Antibody Fv designs against a DUF1797 family protein

The target was a DUF1797 family protein from Limosilactobacillus: MKESELLVIIRRLIAMQNNDSRDRQKRTFKKFGIPLCDVTYIHSREEFIFVRYRPYERFRFDDIDLVAIEVFNCLYDLENTF

The starting Fv, with its heavy chain (HC) and light chain (LC) each numbered sequentially, was: VH: QVQLQESGPGLVKPSETLSLTCTVSGFSNTNAGWHWVRQAPGKGLEWLGVIVHKEKTYYNTPFTSRLTISVDTSKNQFSLKLSSVTAADTAVYYCARTSSLALAHWGQGTLVTVSS VL: EIVLTQSPDFQSVTPKEKVTITCRASQSENVIFHWYQQKPDQSPKLLIKHASELDSGIPSRFSGSGSGTDFTLTINSLEAEDAATYYCQQFNVNSSTFGQGTKLEIK

Structure prediction before any mutation:
């Protein structure tokens, strides 16, 4: 069974929120072995930090859906990434 | 908590531009996915498009040449413009916001009639 | 474009019956499925997200299942208030479509 890529992304972000072993949880997202962005969740602030590598952009979000959409676009909008 | 309200003219003449505004109230980040959906009388739901991050738009294929969705973050509003309307564009128009990647928040809908 | 085909288009049902509505997608890749209920003169209401997850406040008599191209909404013991039109929706960040709707009426 193949799940939607967007659903996989949001489940990974939810897992970061649920892992309170450290204040900061970080995940790097890759496509074809190439790192494209990372997301850090900060438990003490209840915020996500999204970093796109190409072009370089950094945003703070408190809305998990927004982060999920941004990660998805980063992985599947290769024209803007390369 | 999040409340959406559509506003705009209820009557539009054929060949003109239908223009609607969705006002967002309650605690909300306007930097989100904002959708327009319509429903012709007695018909099903038709997704029109979405604006994400106040600048990236995706439109349903039949509407790509006629539809513009935009956002005004200073007013907590987003808008729809549909050009060159015909009677086939008569519908109730809804604005909606995603939550958990589903359309969990809907406005009340506003009927727009295209008629001479 | 992903086309969603619901079955049936219409069903007249008796209270306390089990009702099954199906939704078939023309493609299976990168879709997330949701179900909505719409009563006359009301906005759609989210029932089930992610194919099988009940939204907050939705009665447990509603359930969803399916994967790939075939999805099912089930009402295990129909109540009179469940008379409505039901829509499936596929969603990803760059497109969405709805099924044509299934209208349920109470006998």
């Amino acid at each position: 069974m193949k799940e939607s890529e967007l659903l996989v992304i949001i489940r990974r972000l939810i897992a970061m929120q649920n892992n309170d072993s450290r204040d900061r949880q970080k995940r790097t997202f890759k496509k074809f072995g190439i790192p494209l962005c990372d997301v850090t969740y900060i438990h003490s602030r209840e915020e996500f930090i999204f970093v796109r590598y190409r072009p370089y952009e950094r945003f703070r979000f408190d809305d998990i859906d927004l982060v999920a959409i941004e990660v998805f676009n980063c992985l599947y909008d290769l024209e803007n990434t390369f | 908590q999040v409340q959406l309200q559509e506003s705009g003219p209820g009557l539009v003449k054929p060949s003109e531009t239908l223009s609607l505004t969705c006002t967002v109230s309650g605690f909300s980040n306007t930097n989100a996915g904002w959708h327009w959906v319509r429903q012709a009388p007695g018909k099903g739901l038709e997704w029109l498009g979405v604006i994400v991050h106040k600048e990236k738009t995706y439109y349903n294929t039949p509407f790509t040449s006629r539809l513009t969705i935009s956002v005004d973050t200073s007013k907590n509003q987003f808008s729809l413009k549909l050009s060159s309307v015909t009677a086939a564009d008569t519908a109730v128009y809804y604005c909606a916001r995603t939550s958990s990647l589903a359309l969990a928040h809907w406005g009340q809908g506003t009927l727009v009639t295209v008629s001479s | 474009e992903i086309v969603l085909t619901q079955s049936p288009d219409f069903q007249s049902v008796t209270p306390k019956e089990k009702v099954t509505i199906t939704c078939r997608a023309s493609q299976s890749e990168n879709v997330i499925f949701h179900w909505y209920q719409q009563k006359p003169d009301q906005s759609p209401k989210l029932l089930i997200k992610h194919a099988s997850e009940l939204d907050s406040g939705i009665p447990s008599r509603f359930s969803g299942s399916g994967s790939g191209t075939d999805f099912t909404l089930t009402i295990n013991s129909l109540e009179a208030e469940d008379a409505a039109t039901y829509y499936c929706q596929q969603f990803n960040v760059n497109s969405s479509t709805f099924g044509q709707g299934t209208k349920l009426e109470i006998k």

All structures and binding effects described here were computed, not measured.

Variant 1. HC G33V/K54R replaced two residues, in CDR-H1 and CDR-H2 respectively, that had no consistent contact with the target. The variant was predicted to bind far better and became the parent sequence. HC V33 lay against target D65, L66 and I69, while HC R54 touched target F59 and formed salt bridges with E57 and E70, despite the like charge of target R52 nearby. Added nonpolar surface and charge pairing may both have helped, but their shares could not be separated.

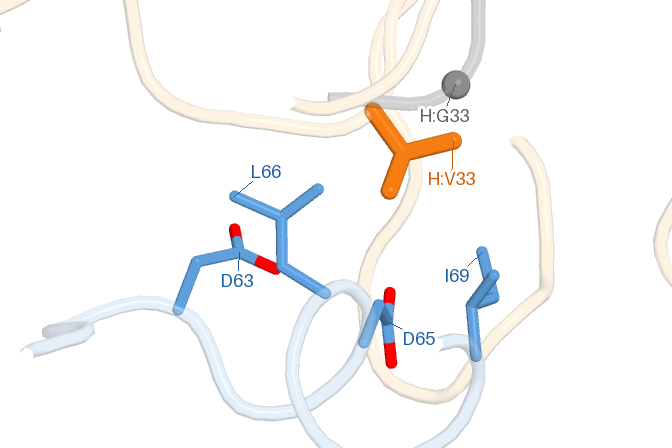
HC G33V near target D63, D65, L66 and I69, with the old side chain gray, the new one orange and target residues blue. Here and below, any dashes link polar atoms that lie close in one sampled model; only those that persist from model to model count as bonds in the text.

Variant 2. HC S100G was combined with LC N30Q. The CDR-H3 serine had hydrogen-bonded through its backbone to target D65, and the CDR-L1 asparagine had bonded to target E5. Predicted binding was about the same, and the parent sequence stayed. HC G100 kept the D65 bond, which needed no side chain, and LC Q30 bonded to the backbone of target E5, so the polar contacts were probably near equivalents.

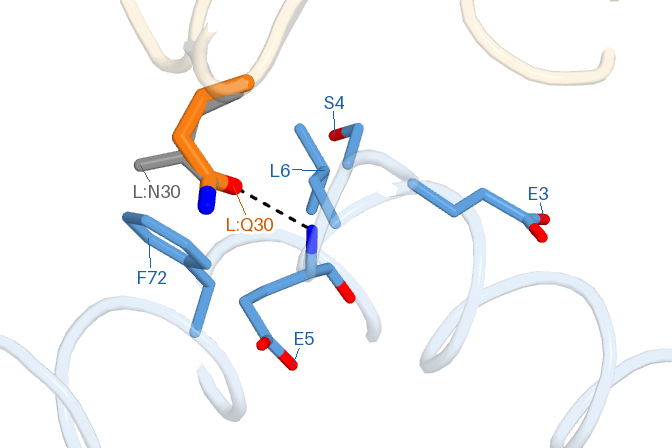
LC N30Q beside target E3, S4, E5, L6 and F72.

Variant 3. HC H53N removed a CDR-H2 ring that had rested on target F59, F61 and E70. This replacement came out ahead in the prediction and was carried forward. HC N53 touched target L66 instead, HC R54 lost its salt bridge to target E57, and HC V33 kept only target L66. The smaller residue may have fitted more comfortably, but the contacts alone did not explain the gain.

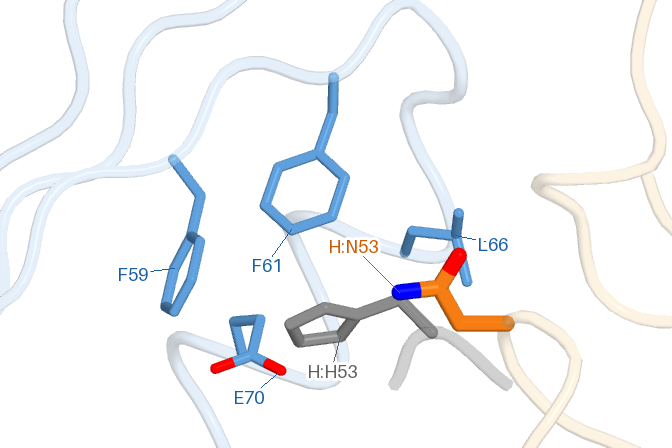
HC H53N among target F59, F61, L66 and E70.

Variant 4. HC V33L lengthened the CDR-H1 side chain that touched target L66. The prediction hardly moved, and valine was retained. Leucine also reached target D65 and I69, but HC V52 left target I69, HC S99 lost its backbone bond to target D65, and LC V93 left target L6. The gains and losses plausibly cancelled.

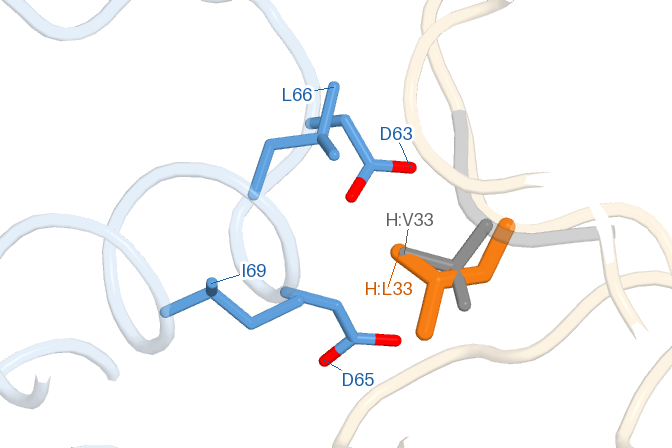
HC V33L facing target D63, D65, L66 and I69.

Variant 5. HC A32Y/R97H changed a CDR-H1 alanine that only grazed target D63 and L66, and a CDR-H3 arginine that formed a salt bridge with D63. The variant was expected to be a much weaker binder and was dropped. HC Y32 remained peripheral, and HC H97 made no lasting contact. Histidine is shorter than arginine and mostly neutral, so the missing salt bridge was a likely cause, although the bulk of tyrosine could also have mattered.

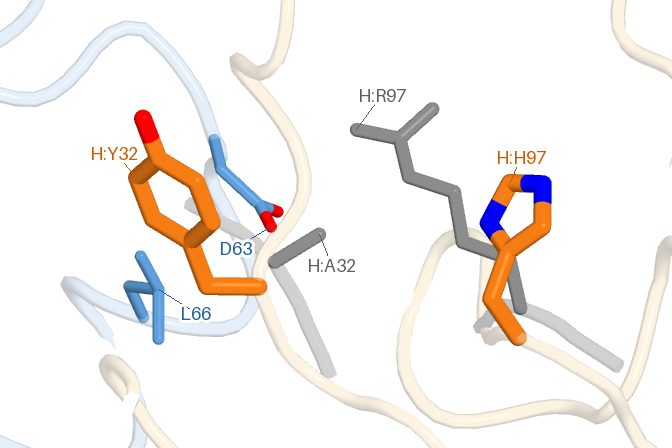
HC A32Y/R97H with target D63 and L66.

Variant 6. HC V33L was paired with LC N30G, at positions that had touched target L66 and S4, respectively. The pair finished about level with the parent sequence in silico and was not kept. HC L33 repeated the exchange of contacts seen in variant 4, and LC G30 only brushed target S4. New contacts from HC K56, HC Y58 and LC N92 to target F82 brought no evident net benefit.

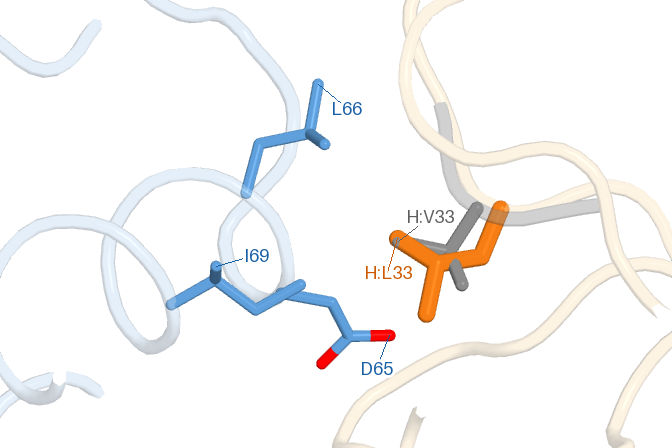
HC V33L against target D65, L66 and I69.

Variant 7. HC A32G/L101F altered the alanine near target D63 and L66, along with a CDR-H3 leucine that nestled against target L6, I10 and D65 and made a backbone bond to D65. The replacements were predicted to impair binding and were set aside. HC F101 kept those contacts and added target A68 and I69, but HC V33, V52 and S99 lost contacts with target L66, I69 and D65, respectively. The larger ring may have displaced its neighbours, though glycine could also have loosened CDR-H1.

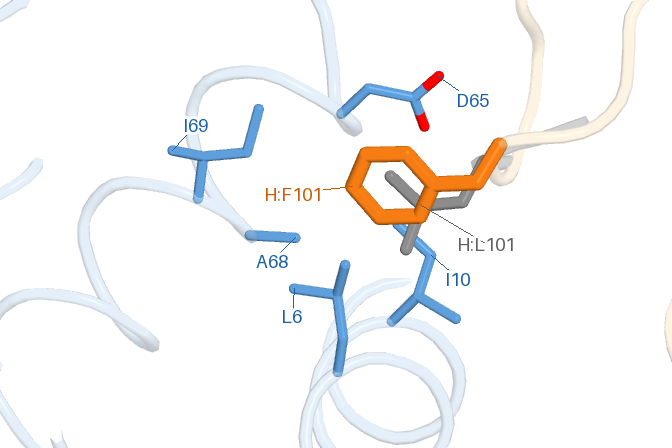
HC L101F among target L6, I10, D65, A68 and I69.

Variant 8. HC R97N/S99F replaced the arginine paired with target D63 and the serine whose backbone bonded to target D65. This variant came out far behind in the prediction and was discarded. No reliable bound arrangement emerged, so new contacts could not be assigned. Removing a positive charge and adding a bulky ring could each have been unfavourable beside this acidic stretch.

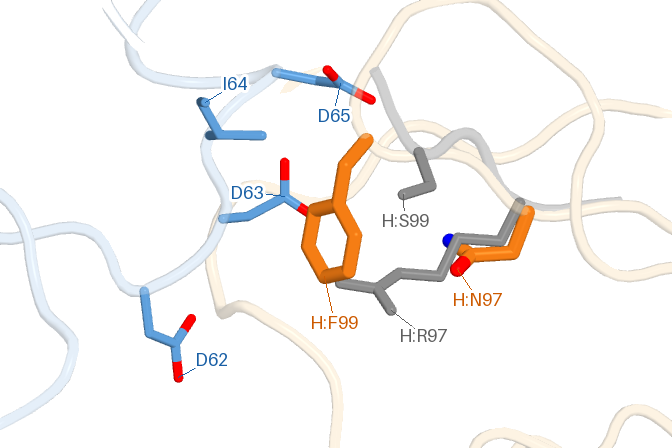
HC R97N/S99F, laid onto the pose of the parent sequence, near target D62, D63, I64 and D65.

Variant 9. HC N53H/L101F restored histidine where asparagine had touched target L66, and changed the leucine lying against target L6, I10 and D65. The variant was predicted to bind far worse, leaving the parent sequence in place. HC H53 contacted target F59, F61, L66 and E70, HC R54 regained its salt bridges, and HC F101 added target A68 and I69. The extra contacts did not account for the result, which nevertheless agreed with variants 3 and 7 in suggesting that larger residues fitted these sites poorly.

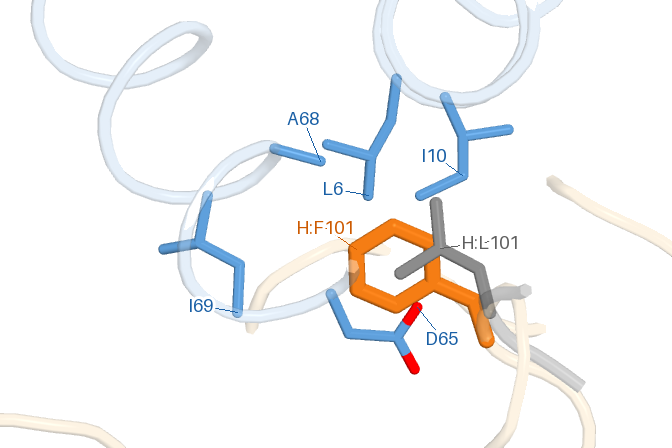
HC L101F with target L6, I10, D65, A68 and I69.

Variant 10. HC N29H and LC N30D replaced a CDR-H1 asparagine that skimmed target D62 and a CDR-L1 asparagine resting on target S4. Expected binding was essentially unchanged, and neither was adopted. HC H29 hydrogen-bonded to target D62, while LC D30 bonded to target S4 and the backbone of S4 and E5. Such bonds at the rim probably did little more than replace bonds to water.

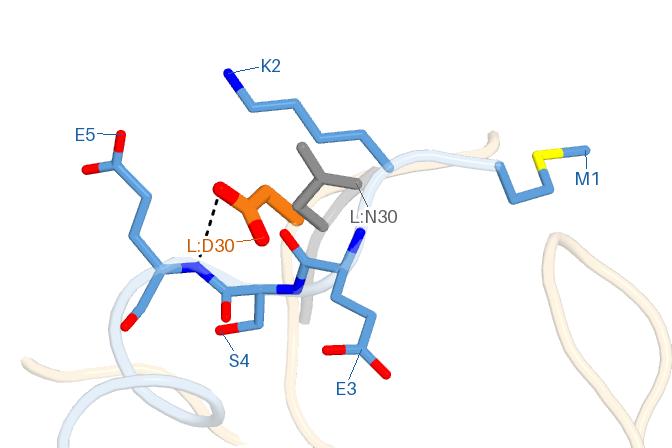
LC N30D beside target M1, K2, E3, S4 and E5.

Variant 11. HC L101R came with LC N30Y. The leucine had sat against target L6, I10 and D65, and the asparagine against target S4. The variant underperformed by a wide margin in silico and was dropped. The modelled complex was too uncertain to interpret. Placing a charge against nonpolar target L6 and I10 was a plausible cause, even with D65 nearby, but the tyrosine could not be excluded.

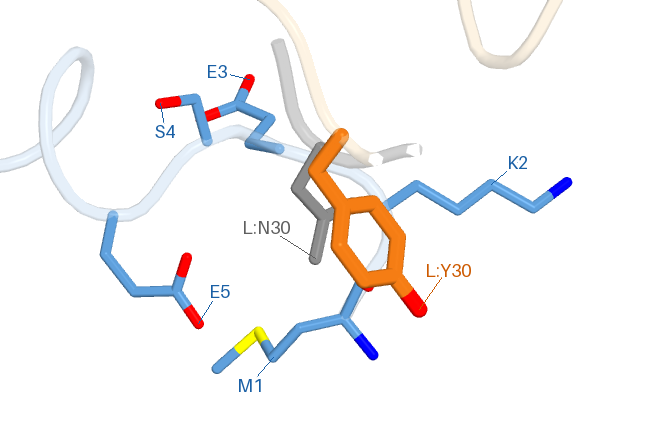
LC N30Y, superimposed on the pose of the parent sequence, near target M1, K2, E3, S4 and E5.

Variant 12. HC S100Y was joined by LC I32L. The serine had offered only its backbone bond to target D65, while the CDR-L1 isoleucine had covered target L6 and L7. Together they were predicted to improve binding, and both entered the parent sequence. HC Y100 kept the bond and reached target I14 and I64, LC L32 retained the same partners, and HC L101 gained target I69. Covering more hydrophobic surface with the ring was a reasonable explanation, although leucine may also have fitted better.

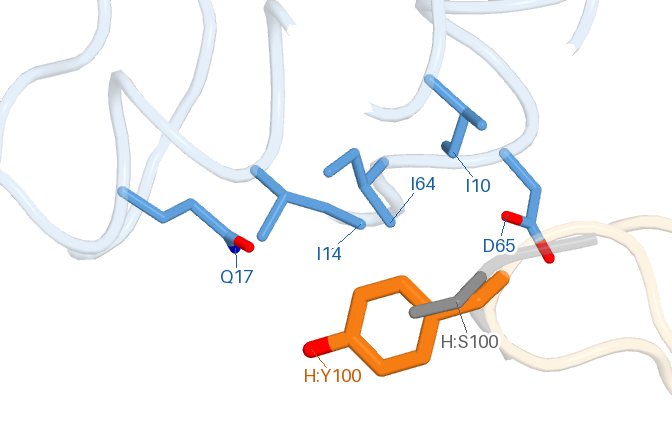
HC S100Y near target I10, I14, Q17, I64 and D65.

Variant 13. LC L32H/N92D changed the leucine on target L6 and L7 and a CDR-L3 asparagine at the fringe of target L6 and F72. Predicted to bind much worse, the variant was not kept. LC H32 left the two leucines and hydrogen-bonded to target S4, while LC D92 only grazed target F72. The loss of hydrophobic cover probably hurt, perhaps compounded by a new charge near a nonpolar surface.

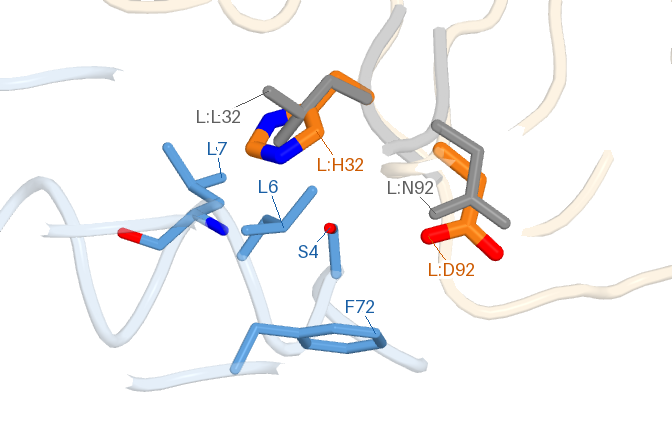
LC L32H/N92D with target S4, L6, L7 and F72.

Variant 14. HC K56R replaced a CDR-H2 lysine that had no persistent partner on the target. It made no appreciable difference to predicted binding, so lysine stayed. HC R56 formed a salt bridge with target E70, but the cost of stripping away water and ordering a long side chain may have offset it.

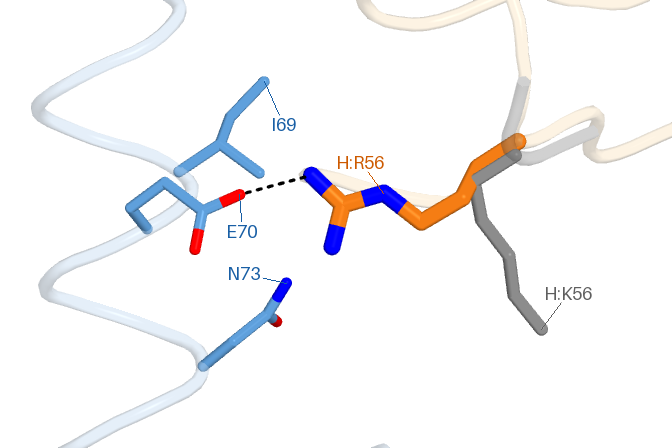
HC K56R near target I69, E70 and N73.

Variant 15. HC V33Y and LC H50I replaced the valine on target L66 and a CDR-L2 histidine on target L7. The combination was expected to be a far weaker binder and was discarded. HC Y33 touched target D65, L66 and I69, and LC I50 still met target L7, but HC V52 lost target I69 and HC L101 lost target I10. Tyrosine may have been too large where valine and leucine fitted, though its effect was not isolated.

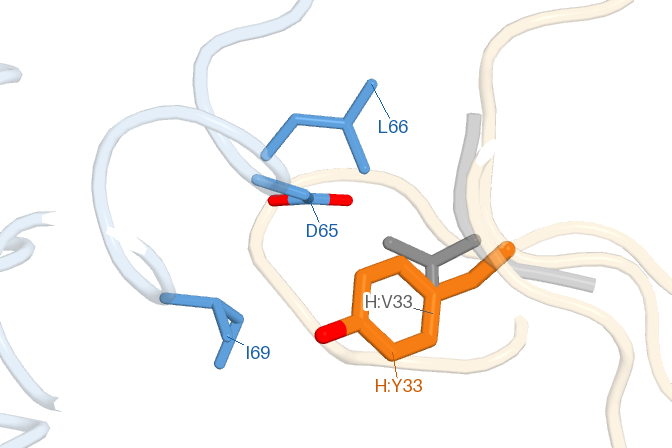
HC V33Y against target D65, L66 and I69.

Variant 16. HC A32G, this time alone, removed the methyl group from a residue in marginal contact with target D63 and L66. The variant roughly matched the parent sequence in the prediction and was not adopted. Glycine stayed just as marginal, and HC V33 lost target L66. This tolerance suggested that HC L101F had been the costlier replacement in variant 7.

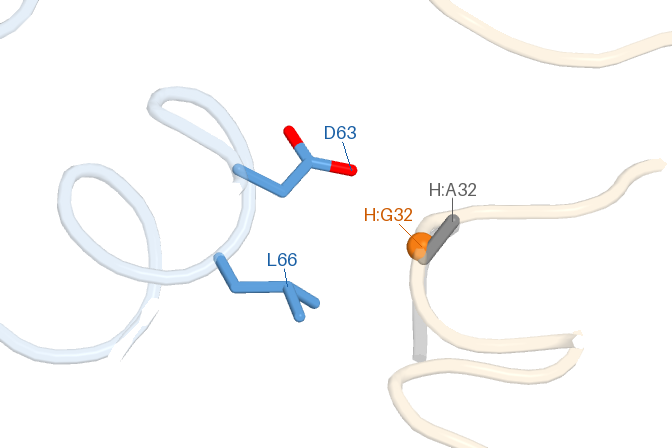
HC A32G beside target D63 and L66.

Variant 17. HC Y100Q was combined with LC N30H. The tyrosine had lain on target I14 and I64, and the asparagine on target E5 and F72. Computed binding held about steady, and the parent sequence was retained. HC Q100 kept target I14 and the backbone bond to D65 but lost I64, while LC H30 only skimmed target S4 and E5. An aromatic ring thus seemed unnecessary at HC 100, where reaching target I14 may have been enough.

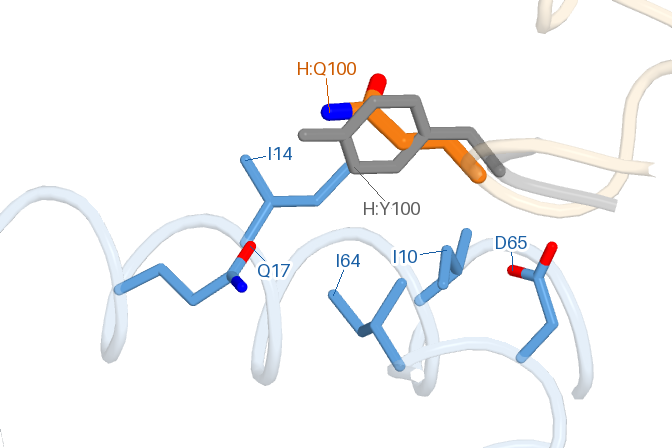
HC Y100Q near target I10, I14, Q17, I64 and D65.

Variant 18. HC L101F alone replaced the leucine that touched target L6, I10, D65 and I69. It came out behind in the prediction, and leucine stayed. Phenylalanine kept those partners and added target A68, while HC S99 lost its backbone bond to target D65. That bond had also vanished without a net penalty in variants 4 and 6, so the ring itself probably fitted less well between the target helices.

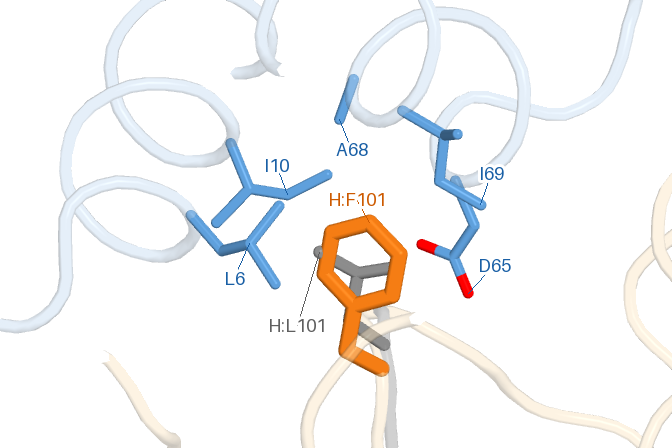
HC L101F surrounded by target L6, I10, D65, A68 and I69.

The best design overall was variant 12, which carried HC G33V/H53N/K54R/S100Y and LC I32L and was predicted to bind far better than the starting Fv, with a confidently modelled interface: VH: QVQLQESGPGLVKPSETLSLTCTVSGFSNTNAVWHWVRQAPGKGLEWLGVIVNREKTYYNTPFTSRLTISVDTSKNQFSLKLSSVTAADTAVYYCARTSYLALAHWGQGTLVTVSS VL: EIVLTQSPDFQSVTPKEKVTITCRASQSENVLFHWYQQKPDQSPKLLIKHASELDSGIPSRFSGSGSGTDFTLTINSLEAEDAATYYCQQFNVNSSTFGQGTKLEIK

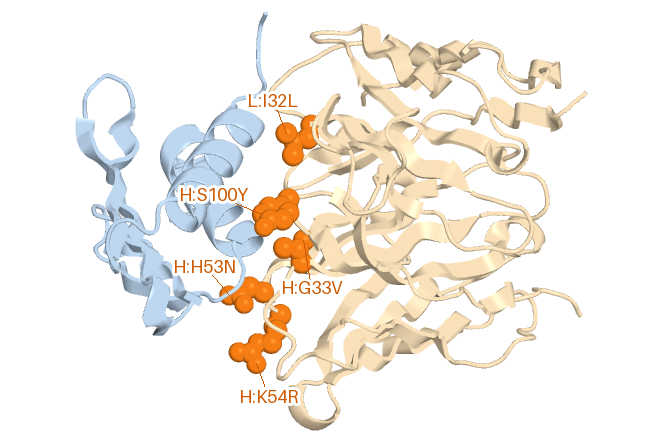
The final complex, with the target pale blue, the binder pale orange and side chains that differ from the start as orange spheres.

The predictions favoured a binder that engaged both the acidic pair of target D63 and D65 and the neighbouring hydrophobic helix surfaces. CDR-H3 did both. HC R97 paired with target D63, HC T98 and the backbone of HC 99 to 101 hydrogen-bonded to target D65, and HC L101 lay against target L6, I10 and I69. The preferred side chains were arginine at HC 97, a small residue at HC 99, leucine at HC 101 and probably one long enough to reach target I14 at HC 100, such as tyrosine or glutamine.

Around that core, the predictions favoured valine or leucine at HC 33, asparagine over histidine at HC 53, and an aliphatic residue at LC 32 over target L6 and L7. HC R54 was inherited with V33 but had no steady contact in the final model. LC H50 on target L7, LC E53 paired with target R11, and LC V93 on target L6, I69 and F72 extended the interface.

The predictions argued against phenylalanine at HC 101. With evidence only from paired replacements, they also disfavoured removing HC R97, placing a charge at HC 101, making LC 32 polar or putting tyrosine at HC 33. Extra polar bonds from HC 29, HC 56 and LC 30 left predicted binding about the same, and a larger set of contacts was no assurance of a better design.